# Editing a nanobody against an archaeal OB domain-containing protein

Target, an OB domain-containing protein from Archaea: MKAKDLRAESKVDSIELTVTSKGEVREFSSRSGAVGKVCDCKVKDADGDELQVTLWNEEIERVQANDRIRISNGWVREWRGNLQVSAGRYGRLEVLK

Starting nanobody, numbered sequentially along its chain: QVQLQESGGGLVQAGGSLRLSCKASGIDFDVSEVTWYRQAPGKERELVALINVFGDTYTVDSVKGRFTISRDNVQNTVYLEMNNLKPEDTAVYYCNAFDSIEAVDYWGQGTQVTVSS

Computed backbone of the complex, before any changes:
């Protein structure tokens, strides 16, 4: 799939993206002390169309700027007028060489 | 097990107000992204409002200025304040919670909102 094919609030079967920049890592915690992390990245598809990818938890350390990644069985969310893609629990994020 | 229970729906005249609640058990809303969706008969489900783990909110343009999402982490409840309701707001409203630690989402059963002209 390409960025132009994505619809908000729907699944993405497979999309290949190049990471152009990583945003800041932000931490959050529950009252019980569980800690999570999130990082938004700017990415491009093969056509040069821009979107965002949300990295959660251990995904953050696996992905660097300029990496090529594949998200399979991912999810598309709308946030403040922009589409964001993530792998979620049922999807997979691969770093391609 | 995780359960999300929506409440606060009902029949209301155009221009009226309702407050929807989504109360959770088995997950912690202070590490969840919580989204209200709605689905009218014969239409696709659409996003209405979202509150992220940091408390930042987003509402879609069609309800901006009329609907407000908020969260009470002590009560483990998310609210949707709906003001100046219109017949086109008639739908079943669903709560979705994405647990950002486990990376899993859950759905409530929905609550009907009917706005009469």
């Amino acid at each position: 799939m390409k960025a132009k094919d994505l619809r908000a609030e729907s699944k993405v079967d497979s999309i290949e993206l190049t990471v152009t920049s990583k945003g800041e890592v932000r931490e959050f915690s529950s009252r019980s002390g569980a800690v999570g992390k999130v990082c938004d990245c700017k990415v491009k598809d093969a056509d040069g169309d821009e979107l965002q990818v949300t990295l959660w938890n251990e995904e953050i350390e696996r992905v660097q700027a300029n990496d090529r990644i594949r998200i399979s069985n991912g999810w598309v969310r709308e946030w403040r007028g922009n589409l964001q893609v993530s792998a979620g629990r049922y999807g997979r994020l691969e770093v391609l060489k | 097990q995780v359960q999300l229970q929506e409440s606060g729906g009902g029949l209301v005249q155009a221009g009226g107000s309702l407050r929807l609640s989504c109360k959770a058990s088995g997950i912690d809303f202070d590490v969840s992204e919580v989204t209200w969706y709605r689905q009218a008969p014969g239409k696709e489900r659409e996003l209405v409002a979202l509150i992220n783990v940091f408390g930042d909110t987003y509402t879609v343009d069609s309800v901006k200025g009329r609907f407000t999402i908020s969260r009470d982490n002590v009560q483990n409840t998310v609210y949707l304040e709906m003001n100046n309701l219109k017949p086109e707001d008639t739908a079943v409203y669903y709560c979705n919670a994405f647990d950002s630690i486990e990376a899993v989402d859950y759905w409530g059963q929905g609550t009907q909102v009917t706005v009469s002209s």

All structures and binding effects here are computed, and none has been tested by experiment.

## Round 1: E102D

Problem: Does E102D affect how the nanobody binds the target?

Solution: It seems to: predicted binding weakens. The binder's Glu102, in CDR3, only grazes the target's Arg89. Aspartate keeps the charge on a shorter arm, yet the variant cannot be placed reliably on the target. So faint a contact does little to explain the drop.

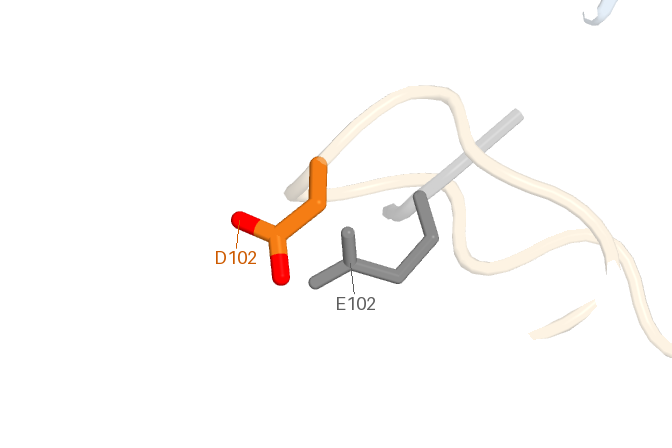
E102D, with no target residue near enough to draw; close-ups show old side chains in gray, new ones in orange and target residues in blue. The close-ups each come from a single predicted structure, whose polar contacts are dashed; the text goes by what most predictions agree on, which may be fewer bonds.

## Round 2: A103L

Problem: Does the A103L variant enhance binding?

Solution: Yes, it is predicted to. The binder's Ala103, in CDR3, rests on the target's Arg89 and shares a backbone hydrogen bond with it. Leucine keeps both contacts and also reaches the target's Trp56 and Gly88, while the binder's Val104 settles against the target's Tyr90.

The extra nonpolar packing probably outweighs two lost hydrogen bonds, from the binder's Thr35 and Ser100 to the target's Arg77 and Asn57, respectively. This variant becomes the current lead.

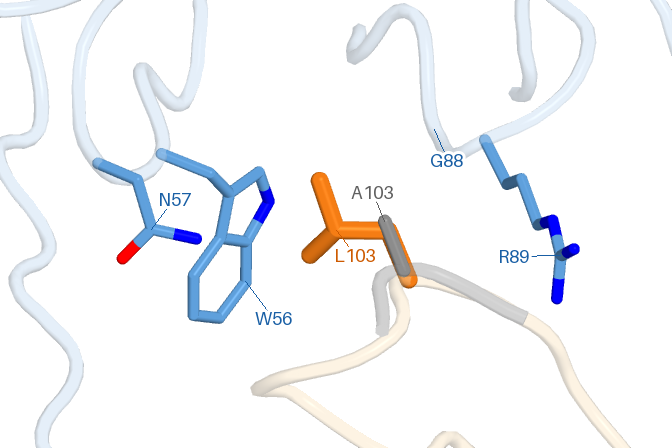
A103L beside the target's Trp56, Asn57, Gly88 and Arg89.

## Round 3: L103P

Problem: How does L103P fare against the current lead?

Solution: Far worse, by prediction. The binder's Leu103 lies against the target's Trp56, Gly88 and Arg89. Proline has less reach and restricts the backbone, either of which could disturb that fit, but the variant's pose is too uncertain to tell. Leucine stays.

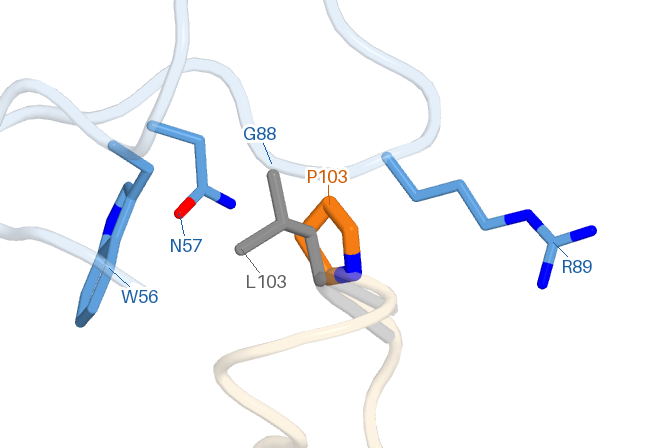
L103P laid onto the earlier design's pose, near the target's Trp56, Asn57, Gly88 and Arg89.

## Round 4: F54Y

Problem: Does F54Y compromise binding relative to the current lead?

Solution: Yes, severely in the model. The binder's Phe54, in CDR2, nestles among the target's Arg26, Glu27, Phe28 and Val38. Tyrosine adds only a hydroxyl, yet no dependable pose emerges. The site may be closely fitted to a plain nonpolar ring, and Phe54 is kept.

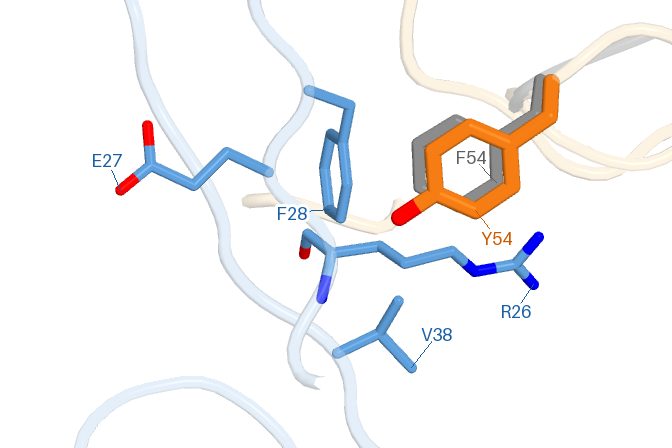
F54Y with the target's Arg26, Glu27, Phe28 and Val38.

## Round 5: S100A

Problem: Does S100A have any effect on binding?

Solution: Apparently so: computed binding improves. The binder's Ser100, in CDR3, sits against the target's Phe28 and Trp56. Alanine keeps both contacts and restores the backbone hydrogen bond to the target's Asn57. A methyl group plausibly suits these aromatic neighbors better than a hydroxyl, which is costly to shield from water. S100A joins A103L in the current lead.

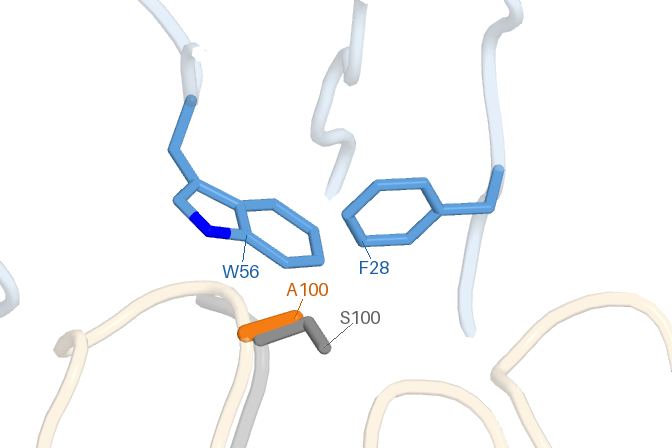
S100A next to the target's Phe28 and Trp56.

## Round 6: E102D

Problem: With Ala100 and Leu103 in the binder, does E102D enhance binding?

Solution: No, predicted binding is about unchanged. The binder's Glu102 now forms a salt bridge with the target's Arg89, which the shorter aspartate barely reaches. That bridge seems to be worth little. The current lead stands, and the contrast with round 1 shows that a replacement's effect can depend on its neighbors.

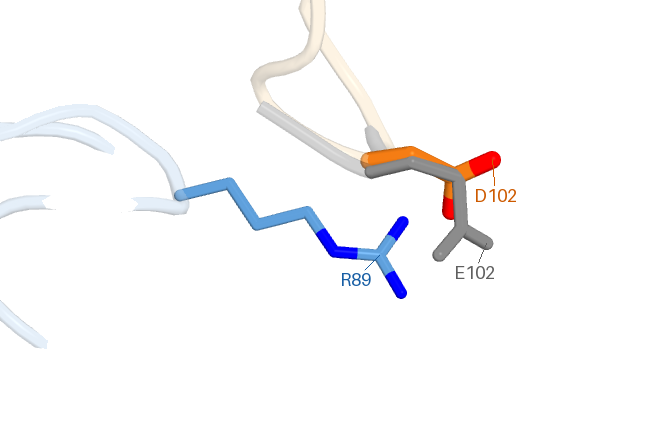
E102D near the target's Arg89.

## Round 7: F98H

Problem: How does F98H compare with the current lead?

Solution: It is predicted to fare much worse. The binder's Phe98, in CDR3, leans on the target's Trp56, whereas the smaller, more polar histidine makes no lasting target contact. The binder's framework Glu44 also loses a salt bridge to the target's Arg7. A new contact between the binder's Ile101 and the target's Phe28 evidently cannot compensate. Packing on Trp56 appears important, and Phe98 stays.

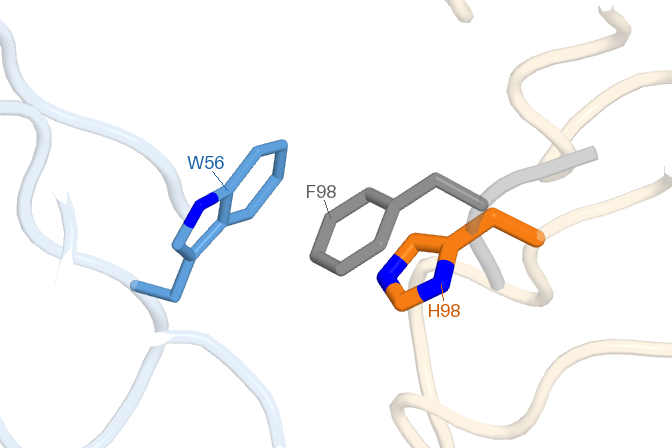
F98H beside the target's Trp56.

## Round 8: D56E, E102D, V104R and D105G

Problem: Do D56E, E102D, V104R and D105G together compromise binding?

Solution: No, they are a predicted improvement. In the binder's CDR2, Glu56 keeps Asp56's salt bridge to the target's Arg26 and its packing on the target's Trp79. In CDR3, Asp102 gives up the bridge to the target's Arg89, and position 105 has no stable target contact before or after.

The binder's Val104 touched the target's Arg89 and Tyr90. Arg104 touches only Arg89, bringing two positive charges close. Elsewhere, the binder's framework Asn76 gains a hydrogen bond to the target's Arg31. These contacts do not readily explain the gain, and no single replacement can be credited. All four enter the current lead.

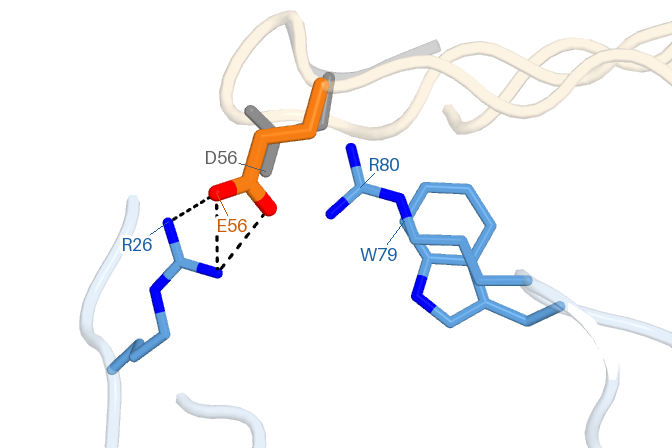
D56E with the target's Arg26, Trp79 and Arg80.

## Round 9: D28G, F54A, Y58K and F98Y

Problem: Does combining D28G, F54A, Y58K and F98Y affect binding?

Solution: It seems to: predicted binding falls sharply, with no trustworthy pose. Glycine removes the side chain of the binder's Asp28, in CDR1, which hydrogen-bonds to the target's Ser30 and Ser32. Alanine removes the ring at binder position 54, lysine replaces the CDR2 ring lying on the target's Glu78, Trp79 and Arg80, and Tyr98 adds a hydroxyl to the ring that met the target's Trp56. The blame cannot be divided here, and none is kept.

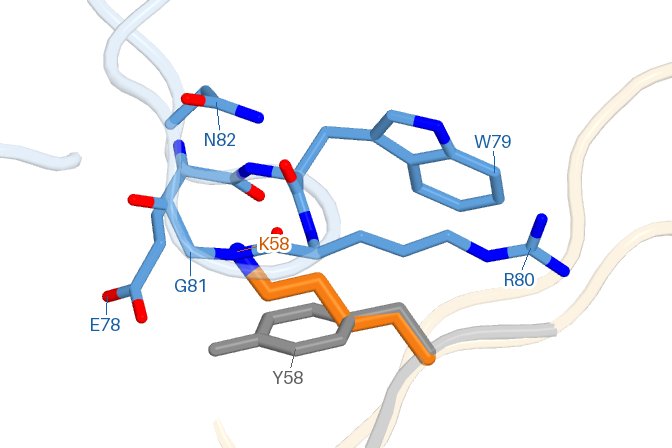
Y58K laid onto the earlier design's pose, near the target's Glu78, Trp79, Arg80, Gly81 and Asn82.

## Round 10: L103P

Problem: Does L103P enhance binding in the current lead?

Solution: No, it greatly reduces modeled binding. This time the binder's Pro103 can be placed. It keeps the backbone hydrogen bond to the target's Arg89 and touches Gly88, but no longer packs against Trp56 or Arg89. The binder's Ile101 gains contact with the target's Phe28. Since the hydrogen bond survives, the lost packing is the likelier cause, and leucine remains.

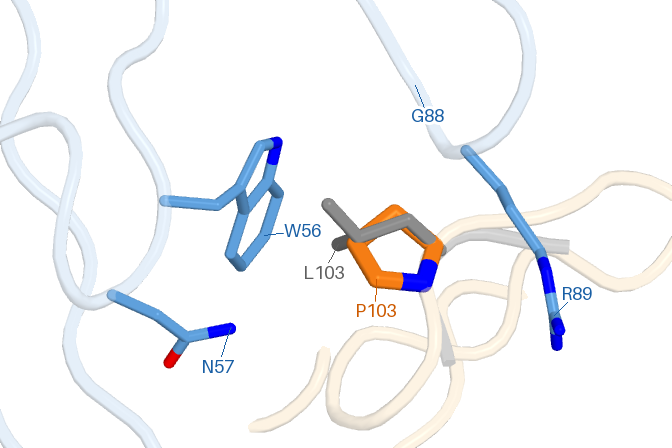
L103P among the target's Trp56, Asn57, Gly88 and Arg89.

## Round 11: Y58K

Problem: How does Y58K alone fare against the current lead?

Solution: Far worse, according to the prediction. The binder's Tyr58 hydrogen-bonds to the target's Glu78 and spreads across Glu78, Trp79 and Arg80. Lysine forms a salt bridge with Glu78 and a hydrogen bond to its backbone, but packs only on Trp79. A charge pair on a flexible chain seems a poor substitute for a broad, rigid ring. Tyr58 stays.

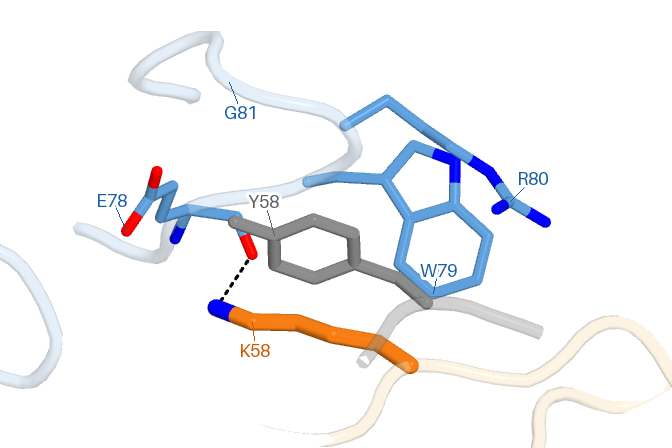
Y58K with the target's Glu78, Trp79, Arg80 and Gly81.

## Round 12: D28L

Problem: Does D28L compromise binding relative to the current lead?

Solution: Yes, it is expected to. Leucine cannot make the hydrogen bonds from the binder's Asp28 to the target's Ser30 and Ser32, and only brushes those residues. The binder's Asp30 also stops packing on the target's Arg31, and its Ala100 loses the bond to the target's Asn57. This polar patch likely prefers a hydrogen-bonding partner, so Asp28 is retained.

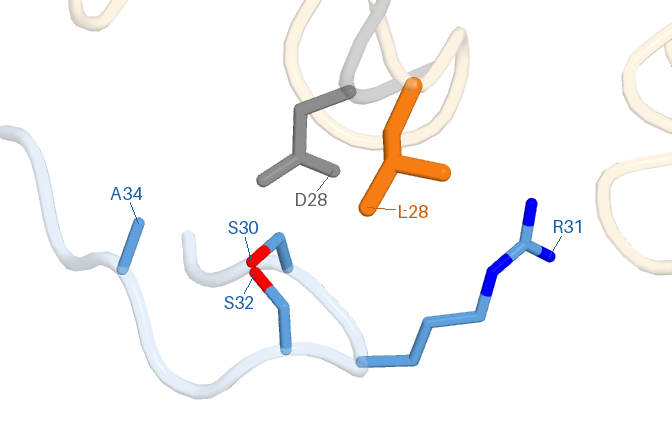
D28L near the target's Ser30, Arg31, Ser32 and Ala34.

## Round 13: D30M, V53F, Y58W and L103D

Problem: Do D30M, V53F, Y58W and L103D together affect binding?

Solution: They seem to: computed binding is far weaker, and the pose is unresolved. Methionine removes the charge that pairs the binder's Asp30, in CDR1, with the target's Arg31. Phenylalanine adds bulk where the binder's Val53, in CDR2, meets the target's Phe28. Tryptophan enlarges the ring at binder position 58, and aspartate puts a charge where leucine covered the target's Trp56. Any of these could contribute, and the set is dropped.

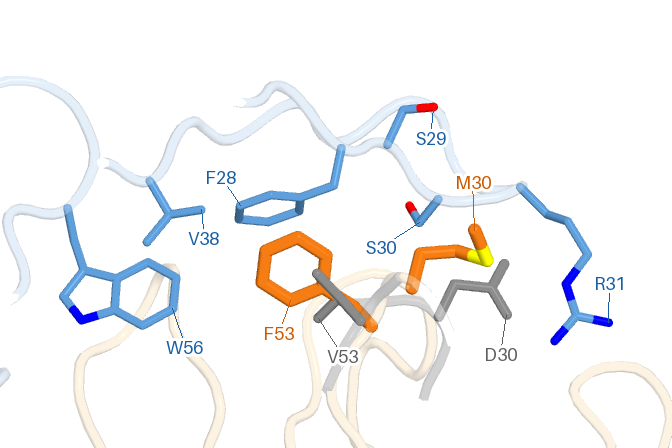
D30M and V53F laid onto the earlier design's pose, near the target's Phe28, Ser29, Ser30, Arg31, Val38 and Trp56.

## Round 14: D30N, V31T, L50F and R104L

Problem: Does the variant with D30N, V31T, L50F and R104L enhance binding?

Solution: No, predicted binding drops steeply. The binder's Asp30 held the target's Arg31 through a salt bridge, a hydrogen bond and packing, but neutral Asn30 merely grazes the target's Ser29. The binder's Asp28 trades its bonds to the target's serines for one to Arg31's backbone, and its Thr57 loses a backbone bond to the target's Arg80.

The other replacements preserve their contacts. The binder's Thr31 still meets the target's Phe28, Ser29 and Ser30, its Phe50 meets Arg77 and Trp79, and its Leu104 meets Arg89 while adding Tyr90. The lost charge at position 30 is a reasonable suspect, though it is not isolated. The current lead is unchanged.

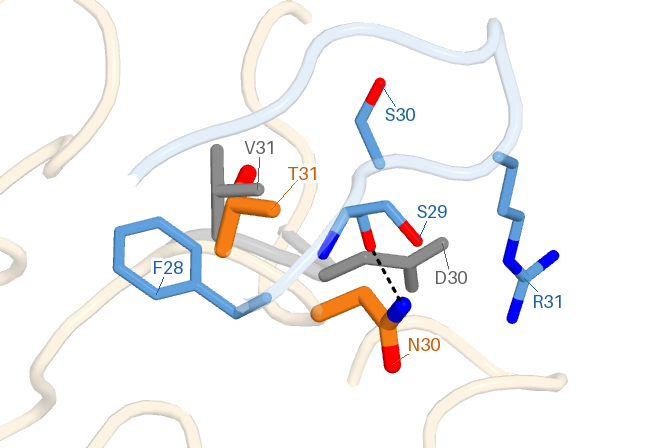
V31T and D30N beside the target's Phe28, Ser29, Ser30 and Arg31.

## Round 15: F54T

Problem: How does F54T compare with the current lead?

Solution: It fares far worse in the model, which finds no convincing pose. Threonine is small and polar, and probably cannot span the target's Arg26, Glu27, Phe28 and Val38 as the binder's Phe54 does. Together with the tyrosine result, this suggests that the site favors both phenylalanine's size and its nonpolar character. Phe54 stays.

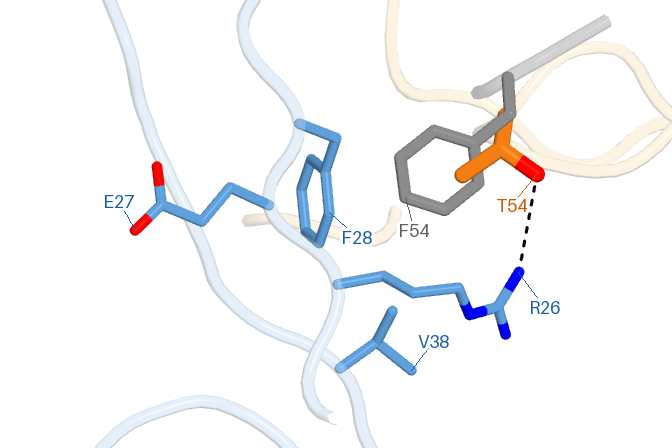
F54T with the target's Arg26, Glu27, Phe28 and Val38.

## Round 16: F98R, I101L, D102Y and L103P

Problem: Do F98R, I101L, D102Y and L103P together compromise binding?

Solution: Yes, predicted binding is weaker, and CDR3's contacts are rearranged. The binder's Arg98 leaves the target's Trp56 to pair with Glu9 and lean on Arg77. The binder's Leu101 moves from the target's Ala34 to Arg89, taking over the backbone hydrogen bond. Its Tyr102 rests on the target's Tyr90, and its Pro103 on Trp75 and Gly88.

The binder's Glu33 and Arg104 gain packing on the target's Arg77 and Trp75, respectively, while its Val31 loses Ser29 and Ser30 and its Leu47 loses Glu9. The new contacts apparently do not repay these losses and the two on Trp56, so none of the four is kept.

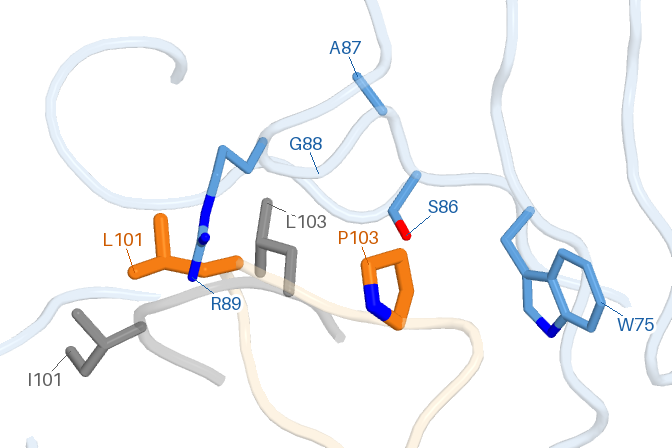
L103P and I101L, with the old binder laid onto the new pose, near the target's Trp75, Ser86, Ala87, Gly88 and Arg89.

## The final design

The best design comes from round 8 and carries D56E, S100A, E102D, A103L, V104R and D105G. It is predicted to bind far better than the starting nanobody, with a confidently modeled interface.

Final sequence: QVQLQESGGGLVQAGGSLRLSCKASGIDFDVSEVTWYRQAPGKERELVALINVFGETYTVDSVKGRFTISRDNVQNTVYLEMNNLKPEDTAVYYCNAFDAIDLRGYWGQGTQVTVSS

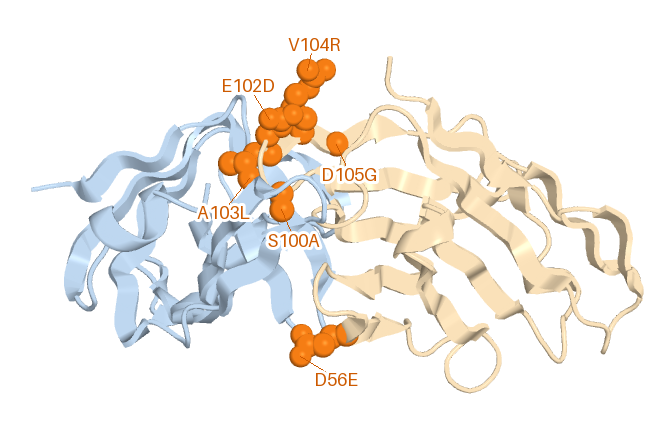
The whole final complex, with the target in pale blue, the binder in pale orange and side chains that differ from the start as orange spheres.

## What this target wants from a binder

The predictions favor nonpolar packing around the target's Trp56, supplied by the binder's Phe98, a small Ala100 and a longer Leu103. They disfavor histidine at 98 and proline at 103, even when proline preserves the backbone bond to the target's Arg89.

In the binder's CDR2, they favor phenylalanine at 54 for the patch around the target's Phe28, and tyrosine at 58 across the target's Glu78 to Arg80. Avoid tyrosine or threonine at 54, and avoid trading the ring at 58 for a lysine salt bridge.

The target's Ser30, Arg31 and Ser32 appear to want polar partners: the binder's Asp28 for hydrogen bonds and, less certainly, Asp30 for its charge. Binder positions 56, 102, 104 and 105 look more forgiving, though their benefit is predicted only as a group. Overall, the models favor preserving close packing on the target's aromatic residues over exchanging it for new charge pairs.